# Mutating a minibinder against PSF1

A phenylalanine stands out from a helix of PSF1, a protein of the GINS DNA replication complex in Folsomia candida. Around it lie leucines, methionines, charged helical side chains and a long loop. Together they form the site for an 87-residue helical minibinder.

Target sequence: MFGERSFELVKDVERQMTGCVTGVPTYDENGVRQVLDEMQLLFDQNQKDYNRIGQKVNQNDVTENLDVTMNSSTSTGAQGEAAGVYLRHTALERNKDCLLAYMSTRLERIRDLRWIKGSVLPEADQNNMTEQELQYFTDYNKILANYMRDIGVDGDFDGLDLTEHMEPPKSHMVYFKVLKEYGEFEPEDGKIIVLRKNCVHHLPKYQCETLIRQGVIEILTE

Starting binder: SEKEEYKKEARELDAQLKEAIKNGDKEKAKKLILALIKVLYKLGKAKSAQYYLYKAIKLGDLEFVIAVIKLMKKLEIENGGSKSFFS

Computed backbone of the complex, before any changes:
């Protein structure tokens, strides 16, 4: 029972990929759903066991509640419930790995299809893909087209002035924290802002480049 | 201390997450889940972060759930890959 559905999901995709070397098998949404449902069930059973073992359910402080329960399981694992929690946790981790393997296998095939069939997929392949996988294929095509154009510029393949076509990306806004007291900063097209140490601001990334080089700000990653 | 600031941030994010879920604001909830998981990993609370994966499953967006799993895997490698049995 533990992780059998997720293992079958991976085995099925591998088998189907062997039999269909020039296409992508139909996305098994029901199989993915079944794995997620199993994960939710196993997690809920673990939460019930934590409550029974600990009796001190603290739902308002999740930073302490879950970790305290796991840390104390070795001290009073008086019943087989601690062993059950560890087995279910292991199954949850295996299910996560299997889901990622399933998705990765499909995305690898989708990348291969770009090289086999070009930038426009036959409708049959598109019908087997999710909207997210189709978006991935589209994004992959854009990345490849930009890379090939950049190689062409280095190789002087056309006489076009590509700097006219190399606009900054649409304003990609970033959050940043100010590391040093800087004072007033005037972003392009914006009001003057005061960069105080430890304050967080939200500005387009291209406006932040000088401040990053000067060590004034640190980009907060997503 | 720095740990106490992260704990305060986690509690504030969790409170906002509860409100976003109550209001049905799924997009804000997704952002809050990601931010919470990052803070909890900085606190060394990977087990607590698991709770928010299952919150993400309840939102019903399969692609978001996969994104959360990928983030957690990345953070485990960055912060604690050597803490595994074979590290």
């Amino acid at each position: 029972m533990f992780g059998e559905r997720s293992f079958e999901l991976v085995k099925d995709v591998e088998r189907q990929m062997t039999g269909c070397v020039t296409g992508v098998p139909t996305y098994d949404e029901n199989g993915v759903r079944q794995v997620l449902d199993e994960m939710q069930l196993l997690f809920d059973q673990n939460q019930k066991d934590y409550n029974r073992i600990g009796q001190k359910v603290n739902q308002n402080d999740v930073t302490e509640n879950l970790d305290v329960t796991m840390n104390s399981s070795t001290s009073t694992g008086a019943q087989g419930e601690a062993a059950g929690v560890y087995l279910r946790h292991t199954a949850l981790e295996r299910n996560k790995d299997c889901l990622l393997a399933y998705m990765s296998t499909r995305l690898e095939r989708i990348r291969d299809l770009r090289w086999i069939k070009g930038s426009v997929l036959p409708e049959a392949d598109q019908n087997n893909m999710t909207e997210q996988e189709l978006q991935y294929f589209t994004d992959y095509n854009k990345i490849l087209a930009n890379y090939m154009r950049d190689i062409g510029v280095d190789g002087d393949f056309d006489g076009l002035d590509l700097t006219e076509h190399m606009e900054p990306p649409k304003s990609h806004m970033v959050y940043f924290k100010v590391l040093k007291e800087y004072g007033e900063f005037e972003p392009e097209d914006g009001k003057i802002i005061v960069l105080r140490k430890n304050c967080v601001h939200h500005l387009p990334k291209y406006q932040c480049e000088t401040l990053i080089r000067q060590g004034v700000i640190e980009i907060l990653t997503e | 201390s720095e740990k106490e600031e992260y704990k305060k941030e986690a509690r504030e994010l969790d409170a906002q997450l509860k409100e976003a879920i109550k209001n049905g604001d799924k997009e804000k909830a997704k952002k809050l889940i990601l931010a919470l998981i990052k803070v909890l990993y900085k606190l060394g609370k990977a087990k607590s972060a698991q709770y928010y994966l299952y919150k993400a499953i309840k939102l019903g967006d399969l692609e978001f759930v996969i994104a959360v799993i990928k983030l957690m895997k990345k953070l485990e490698i960055e912060n604690g890959g050597s803490k595994s049995f074979f590290s």

All structures and binding effects here are computed estimates, untested by experiment.

Initially, binder Y51 and Y54 on helix 3 meet that phenylalanine, target F43, while binder helix 4 lies along target L36, K96, L100 and M103. In each round, a script mutates the parent sequence, the best binder so far.

## Round 1: K7->L, S48->A, Y51->R

With K7->L, S48->A and Y51->R in place, the target is predicted to be engaged far worse than by the parent sequence, and no reliable pose emerges. Binder K7 and S48 have little contact to lose, whereas Y51 rests on target F43. Putting a charge beside that ring may be costly, though the mutations are not separated.

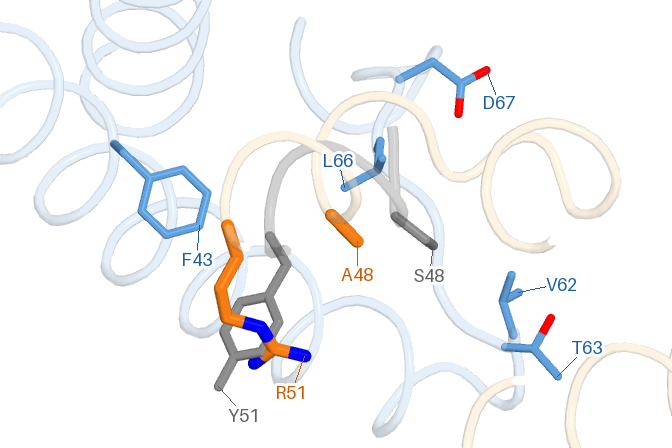
Y51->R and S48->A near target F43, V62 and L66, with old side chains gray, new ones orange and target residues blue. In every panel, a dashed line is a polar contact in that particular model; the text counts only contacts that most of the models share.

## Round 2: K47->F, E63->F, K70->A

K47->F, E63->F and K70->A vs. the parent sequence: stronger predicted binding. Binder 47, formerly grazing the target loop, now packs against target F43 and Y50. Binder 63 trades a hydrogen bond to target Q132 for packing against L107, Q132, E133 and Y136, while binder A70 all but releases target L100. The pose shifts, and added aromatic burial plausibly outweighs the losses. All three carry forward.

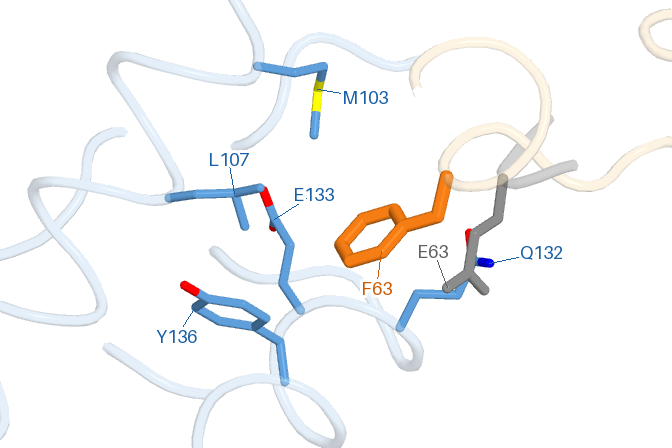
E63->F beside target L107, Q132, E133 and Y136.

## Round 3: F47->M, Y54->P, F63->W

Following F47->M, Y54->P and F63->W, the modelled complex is more stable. In a shifted pose, binder M47 moves to target H89, and binder P54 keeps target F43 but loses M39 and Q40. The larger ring of binder W63 reaches target M103, perhaps compensating for a proline that can strain helix 3. This becomes the parent sequence.

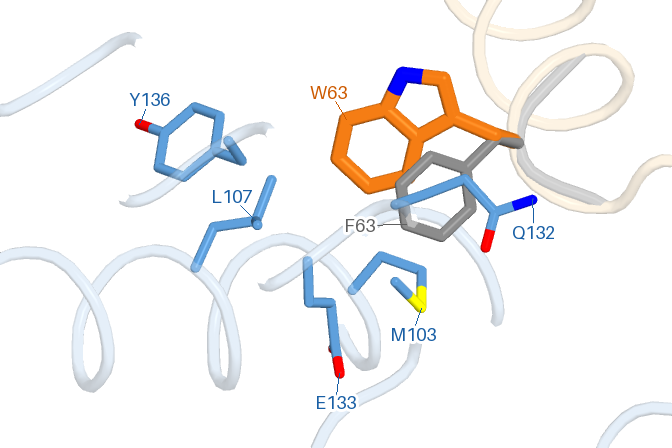
F63->W near target M103, L107 and Q132, with the old binder laid onto the new pose.

## Round 4: E27->K, L40->Y, M47->R

Model output for E27->K, L40->Y and M47->R: impaired binding. Binder 27 stays out of contact, binder 40 loses target V62, and binder 47 swaps target H89 for T63. The shifted pose also breaks the salt bridge from binder R11 to target D61, suggesting a poorer fit to the loop. The set is dropped.

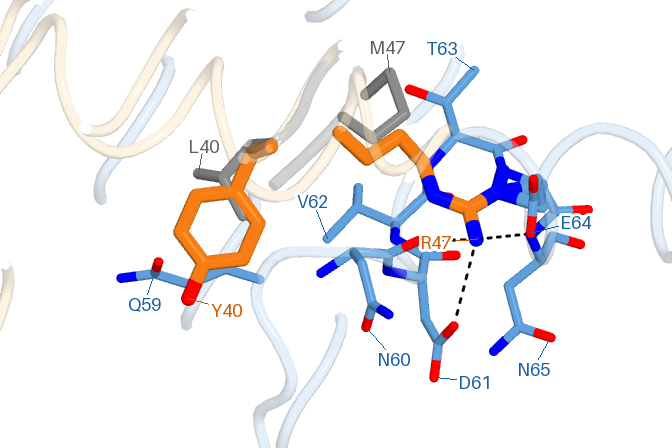
M47->R and L40->Y beside target D61, V62 and T63.

## Round 5: L32->V, M47->L, Q50->V

The binder bearing L32->V, M47->L and Q50->V is expected to engage the target far less tightly than the parent sequence does. Binder 32 makes no contact, 47 leaves target H89 for L66 and D67, and binder 50 goes from a glancing touch to packing on target F43. These contacts do not explain so large a drop, although valine is a poor helix former. None is kept.

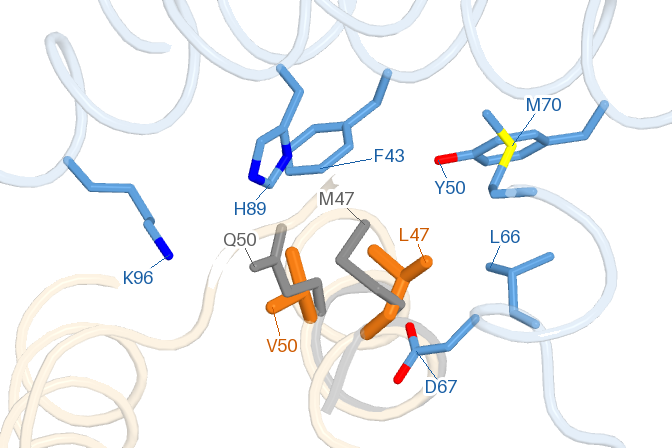
M47->L and Q50->V among target F43, L66, D67 and H89.

## Round 6: Y52->H, I66->V, M72->L

The Y52->H, I66->V, M72->L variant is assessed next, and its predicted binding is far weaker than the parent sequence's, with no dependable pose. In the parent, binder Y52 covers target V62, binder I66 meets target L99 and M103, and binder M72 only brushes target K96. Shrinking two packing side chains may leave hydrophobic surface poorly covered. The parent stays.

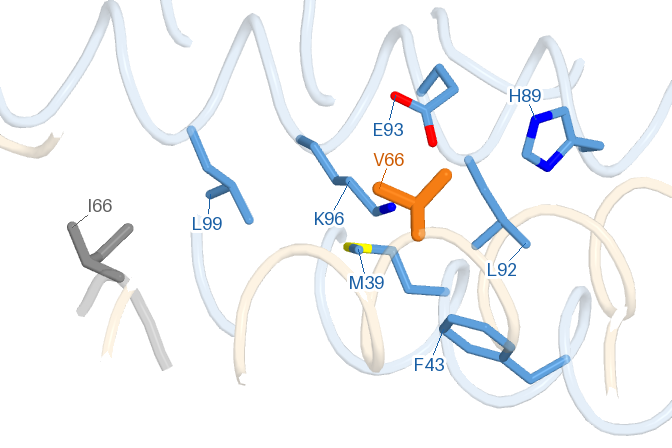
I66->V with target M39, K96 and L99, the variant laid onto the earlier pose.

## Round 7: P54->Y, L62->P, K83->P

With P54->Y, L62->P and K83->P in place, the target is predicted to be engaged better than by the parent sequence. Binder Y54 spreads beyond target F43 to M39, Q40 and L92 as the pose shifts. Binder 62 exchanges target Y27 and V32 for L36, at the start of helix 4, where proline fits readily; binder 83 touches nothing. The restored ring is a likely contributor, though not isolated. All three carry forward.

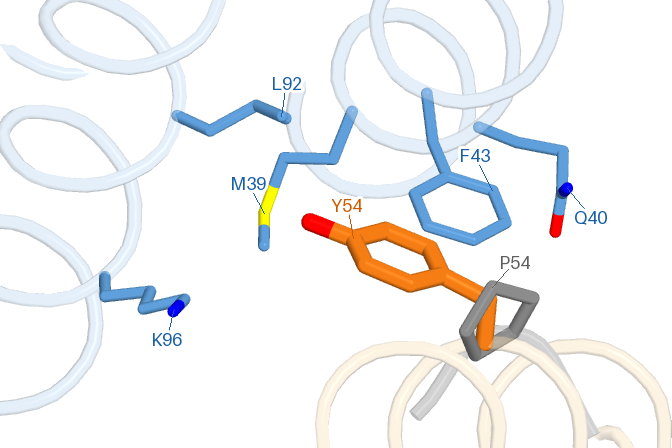
P54->Y against target M39, Q40, F43 and L92.

## Round 8: R11->K, M47->Y, Y54->F

R11->K, M47->Y and Y54->F vs. the parent sequence: roughly equivalent predicted binding. Binder 11 loses target L66, while binder 47 leaves target M70 to pack on F43 and Y50 and hydrogen-bond to Q47. Binder F54 holds target M39, Q40 and F43 but not L92, suggesting that the hydroxyl is dispensable. The parent is retained.

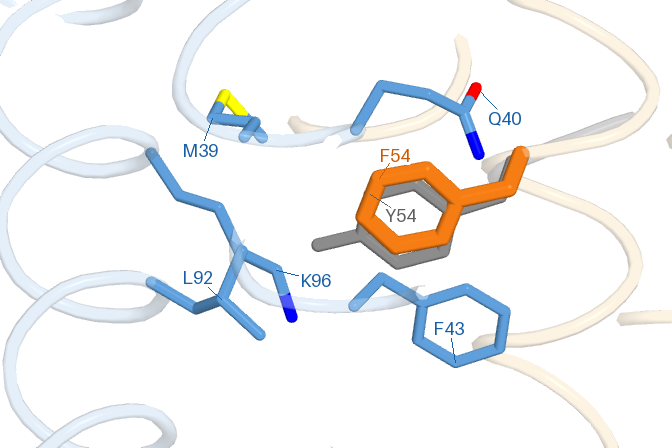
Y54->F beside target M39, Q40, F43 and L92.

## Round 9: D61->Q, F86->E, S87->T

Following D61->Q, F86->E and S87->T, the modelled complex is less stable. Binder 61 and 86 lose faint contacts with target Q132 and H89, respectively, and binder 87 has none. The pose shifts, trading salt bridges at binder helix 1, but the contacts give no clear cause. The set is discarded.

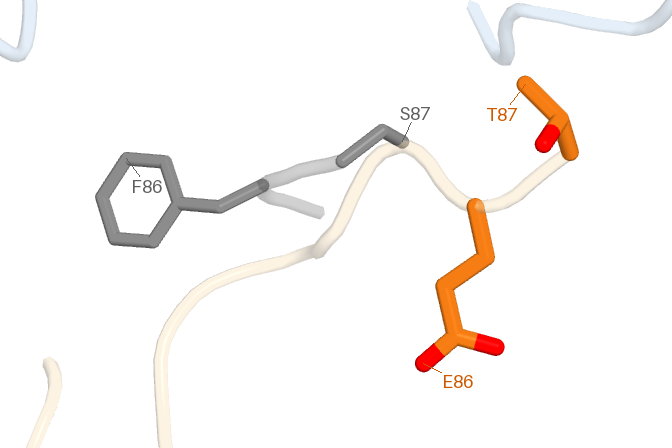
F86->E and S87->T, with the old binder laid onto the new pose and no target residue close enough to draw.

## Round 10: E5->K, I69->R, F86->Y

Model output for E5->K, I69->R and F86->Y: severely impaired binding, without a trustworthy pose. Binder 5 and 86 are peripheral, but binder I69 packs against target K96 and L100. Arginine there would bring positive charge to a lysine and a greasy patch, making it the likeliest cause. The parent stands.

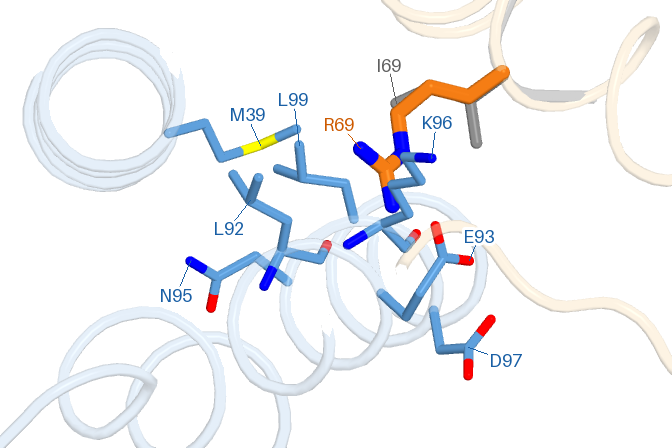
I69->R near target E93, K96 and D97, the variant laid onto the earlier pose.

## Round 11: E9->T, D14->N, L32->Y

The binder bearing E9->T, D14->N and L32->Y is expected to engage the target about as tightly as the parent sequence does. Binder N14 removes a like-charge encounter with target D61 and hydrogen-bonds to target T63, while binder R11 loses target L66. Binder 9 and 32 remain out of contact. None is adopted.

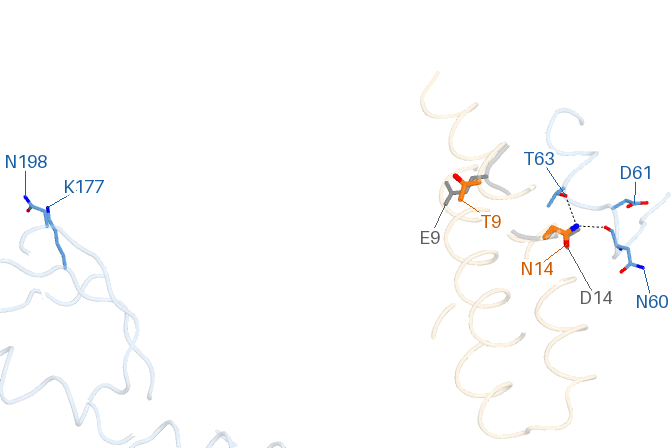
D14->N and E9->T with target N60, D61 and T63.

## Round 12: M47->K, Y54->F, W63->E

For the M47->K, Y54->F, W63->E variant, computed binding is on par with the parent sequence's. The pose is different. Binder 47 loses target M70, and binder F54 packs on target M39, F43, L92, E93 and K96. Binder E63 gives up target M103 and L107 but hydrogen-bonds to T130 and the backbone of E131 and Q132, so polar bonding may replace burial. The parent is unchanged.

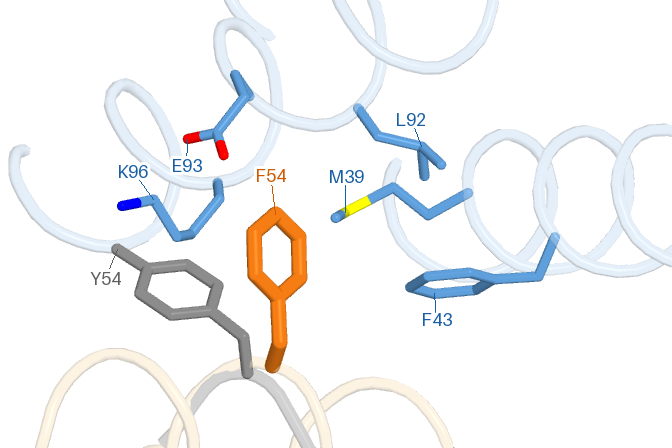
Y54->F among target M39, F43, L92 and K96, with the old binder laid onto the new pose.

## Round 13: E9->Q, Q50->W, Y51->L

With E9->Q, Q50->W and Y51->L in place, the target is predicted to be engaged about as well as by the parent sequence. In a shifted pose, binder L51 keeps target F43 but loses Q47 and the loop. Binder W50 replaces a hydrogen bond to target K96 with packing across H89, L92, E93 and K96, possibly offsetting that loss. Binder 9 remains free, and the parent stays.

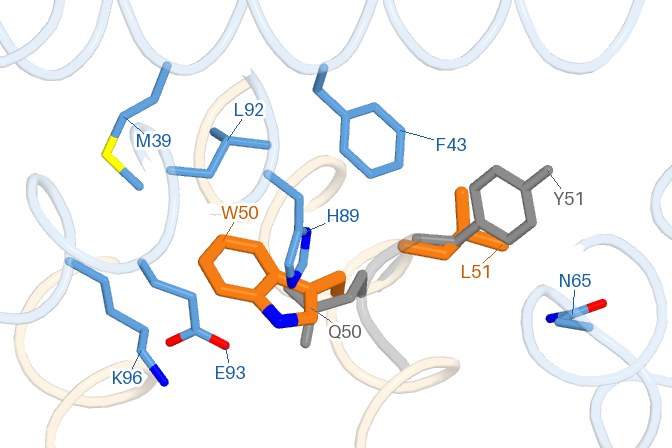
Y51->L and Q50->W near target F43, H89, L92 and K96.

## Round 14: D14->M, L34->Y, F86->K

D14->M, L34->Y and F86->K vs. the parent sequence: comparable predicted binding. Binder 14 leaves target D61 and T63, binder 86 stops grazing target H89, and binder 34 touches nothing. Binder Y51 also slips from target Q59 and V62, so these edge contacts seem expendable. Nothing carries forward.

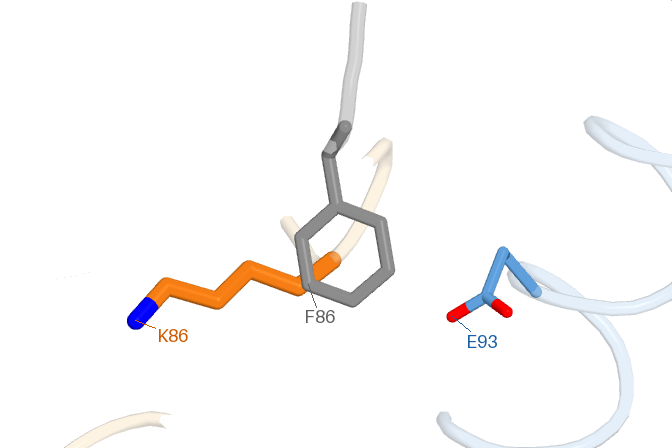
F86->K near target E93, with the old binder laid onto the new pose.

## Round 15: E12->K, D14->R, K58->P

Following E12->K, D14->R and K58->P, the modelled complex is about equally stable. Arginine at binder 14 could pair with target D61, yet it makes no lasting contact, nor does binder 12. Binder 58 still skims target Q40. The shifted pose trades helix 1 salt bridges for helix 4 packing, and the parent remains.

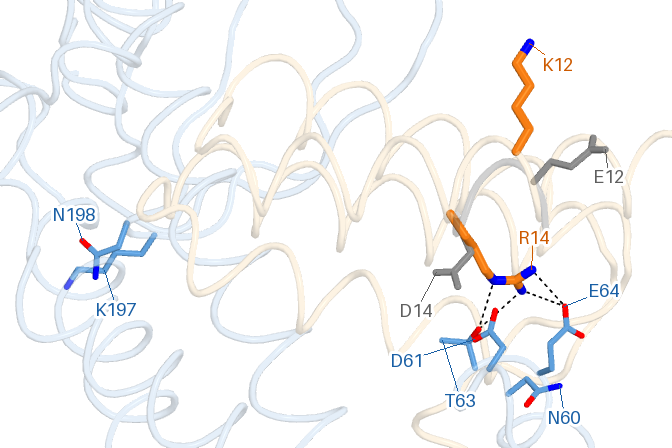
D14->R and E12->K with target D61, T63 and E64.

## Round 16: E9->D, V65->S, S87->G

Model output for E9->D, V65->S and S87->G: essentially unaltered binding. Despite a pose shift, binder S65 packs against target L36 as valine does, suggesting that a small side chain suffices. Binder 9 and 87 stay clear of the target. The set is not kept.

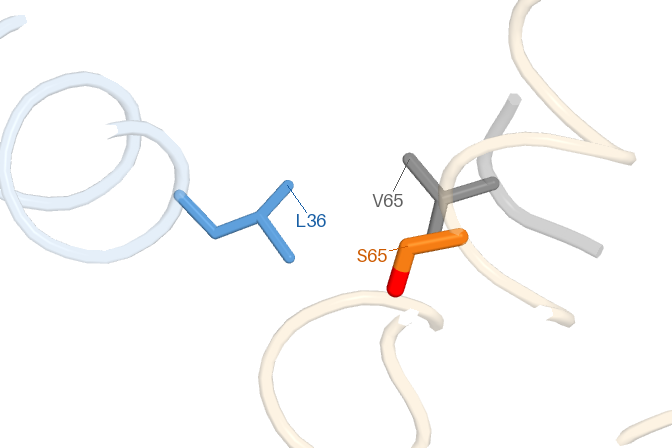
V65->S beside target L36.

## Round 17: M47->K, Y51->F, W63->E

The binder bearing M47->K, Y51->F and W63->E is expected to engage the target about as tightly as the parent sequence does. In a different pose, binder 47 and 51 lose their target contacts. Binder E63 again trades target M103 and L107 for hydrogen bonds to T130 and the Q132 backbone, which may compensate. The parent is retained.

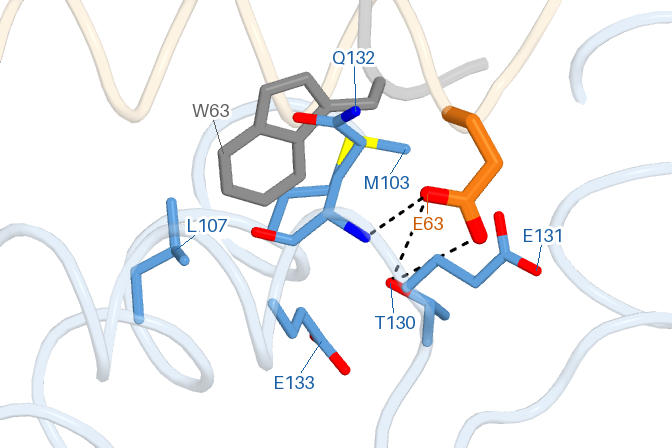
W63->E near target M103, L107, T130 and Q132.

## What the predictions favor

The best binder comes from round 7, with a confidently modelled interface and far stronger predicted binding than the start. Its net mutations are K47->M, L62->P, E63->W, K70->A and K83->P.

Final binder: SEKEEYKKEARELDAQLKEAIKNGDKEKAKKLILALIKVLYKLGKAMSAQYYLYKAIKLGDPWFVIAVIALMKKLEIENGGSPSFFS

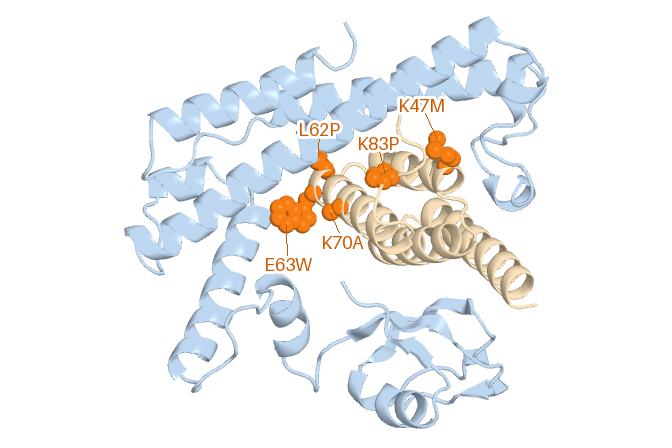
The whole final complex, with the target pale blue, the binder pale orange and side chains that differ from the start as orange spheres.

Because mutations come in groups, individual preferences are inferences. The predictions favor hydrophobic cover for the target's helices: an aromatic ring at binder 54 over target M39, F43 and L92, and isoleucines at binder 66 and 69 against target M103 and L100. Binder 63 suits a large aromatic against target L107 and Q132, although glutamate does about as well in another pose.

Near the target loop, binder 52 appears to suit tyrosine, and binder 51 accepts tyrosine, leucine or phenylalanine. Binder K73 adds salt bridges to target E93 and D97, though it is never varied. Binder 14 is permissive, and 47 depends on context.

The changes to avoid are those in the sets with the largest predicted losses, especially arginine at binder 51 or 69, valine at 50 paired with leucine at 47, and shrinking 52 and 66 together.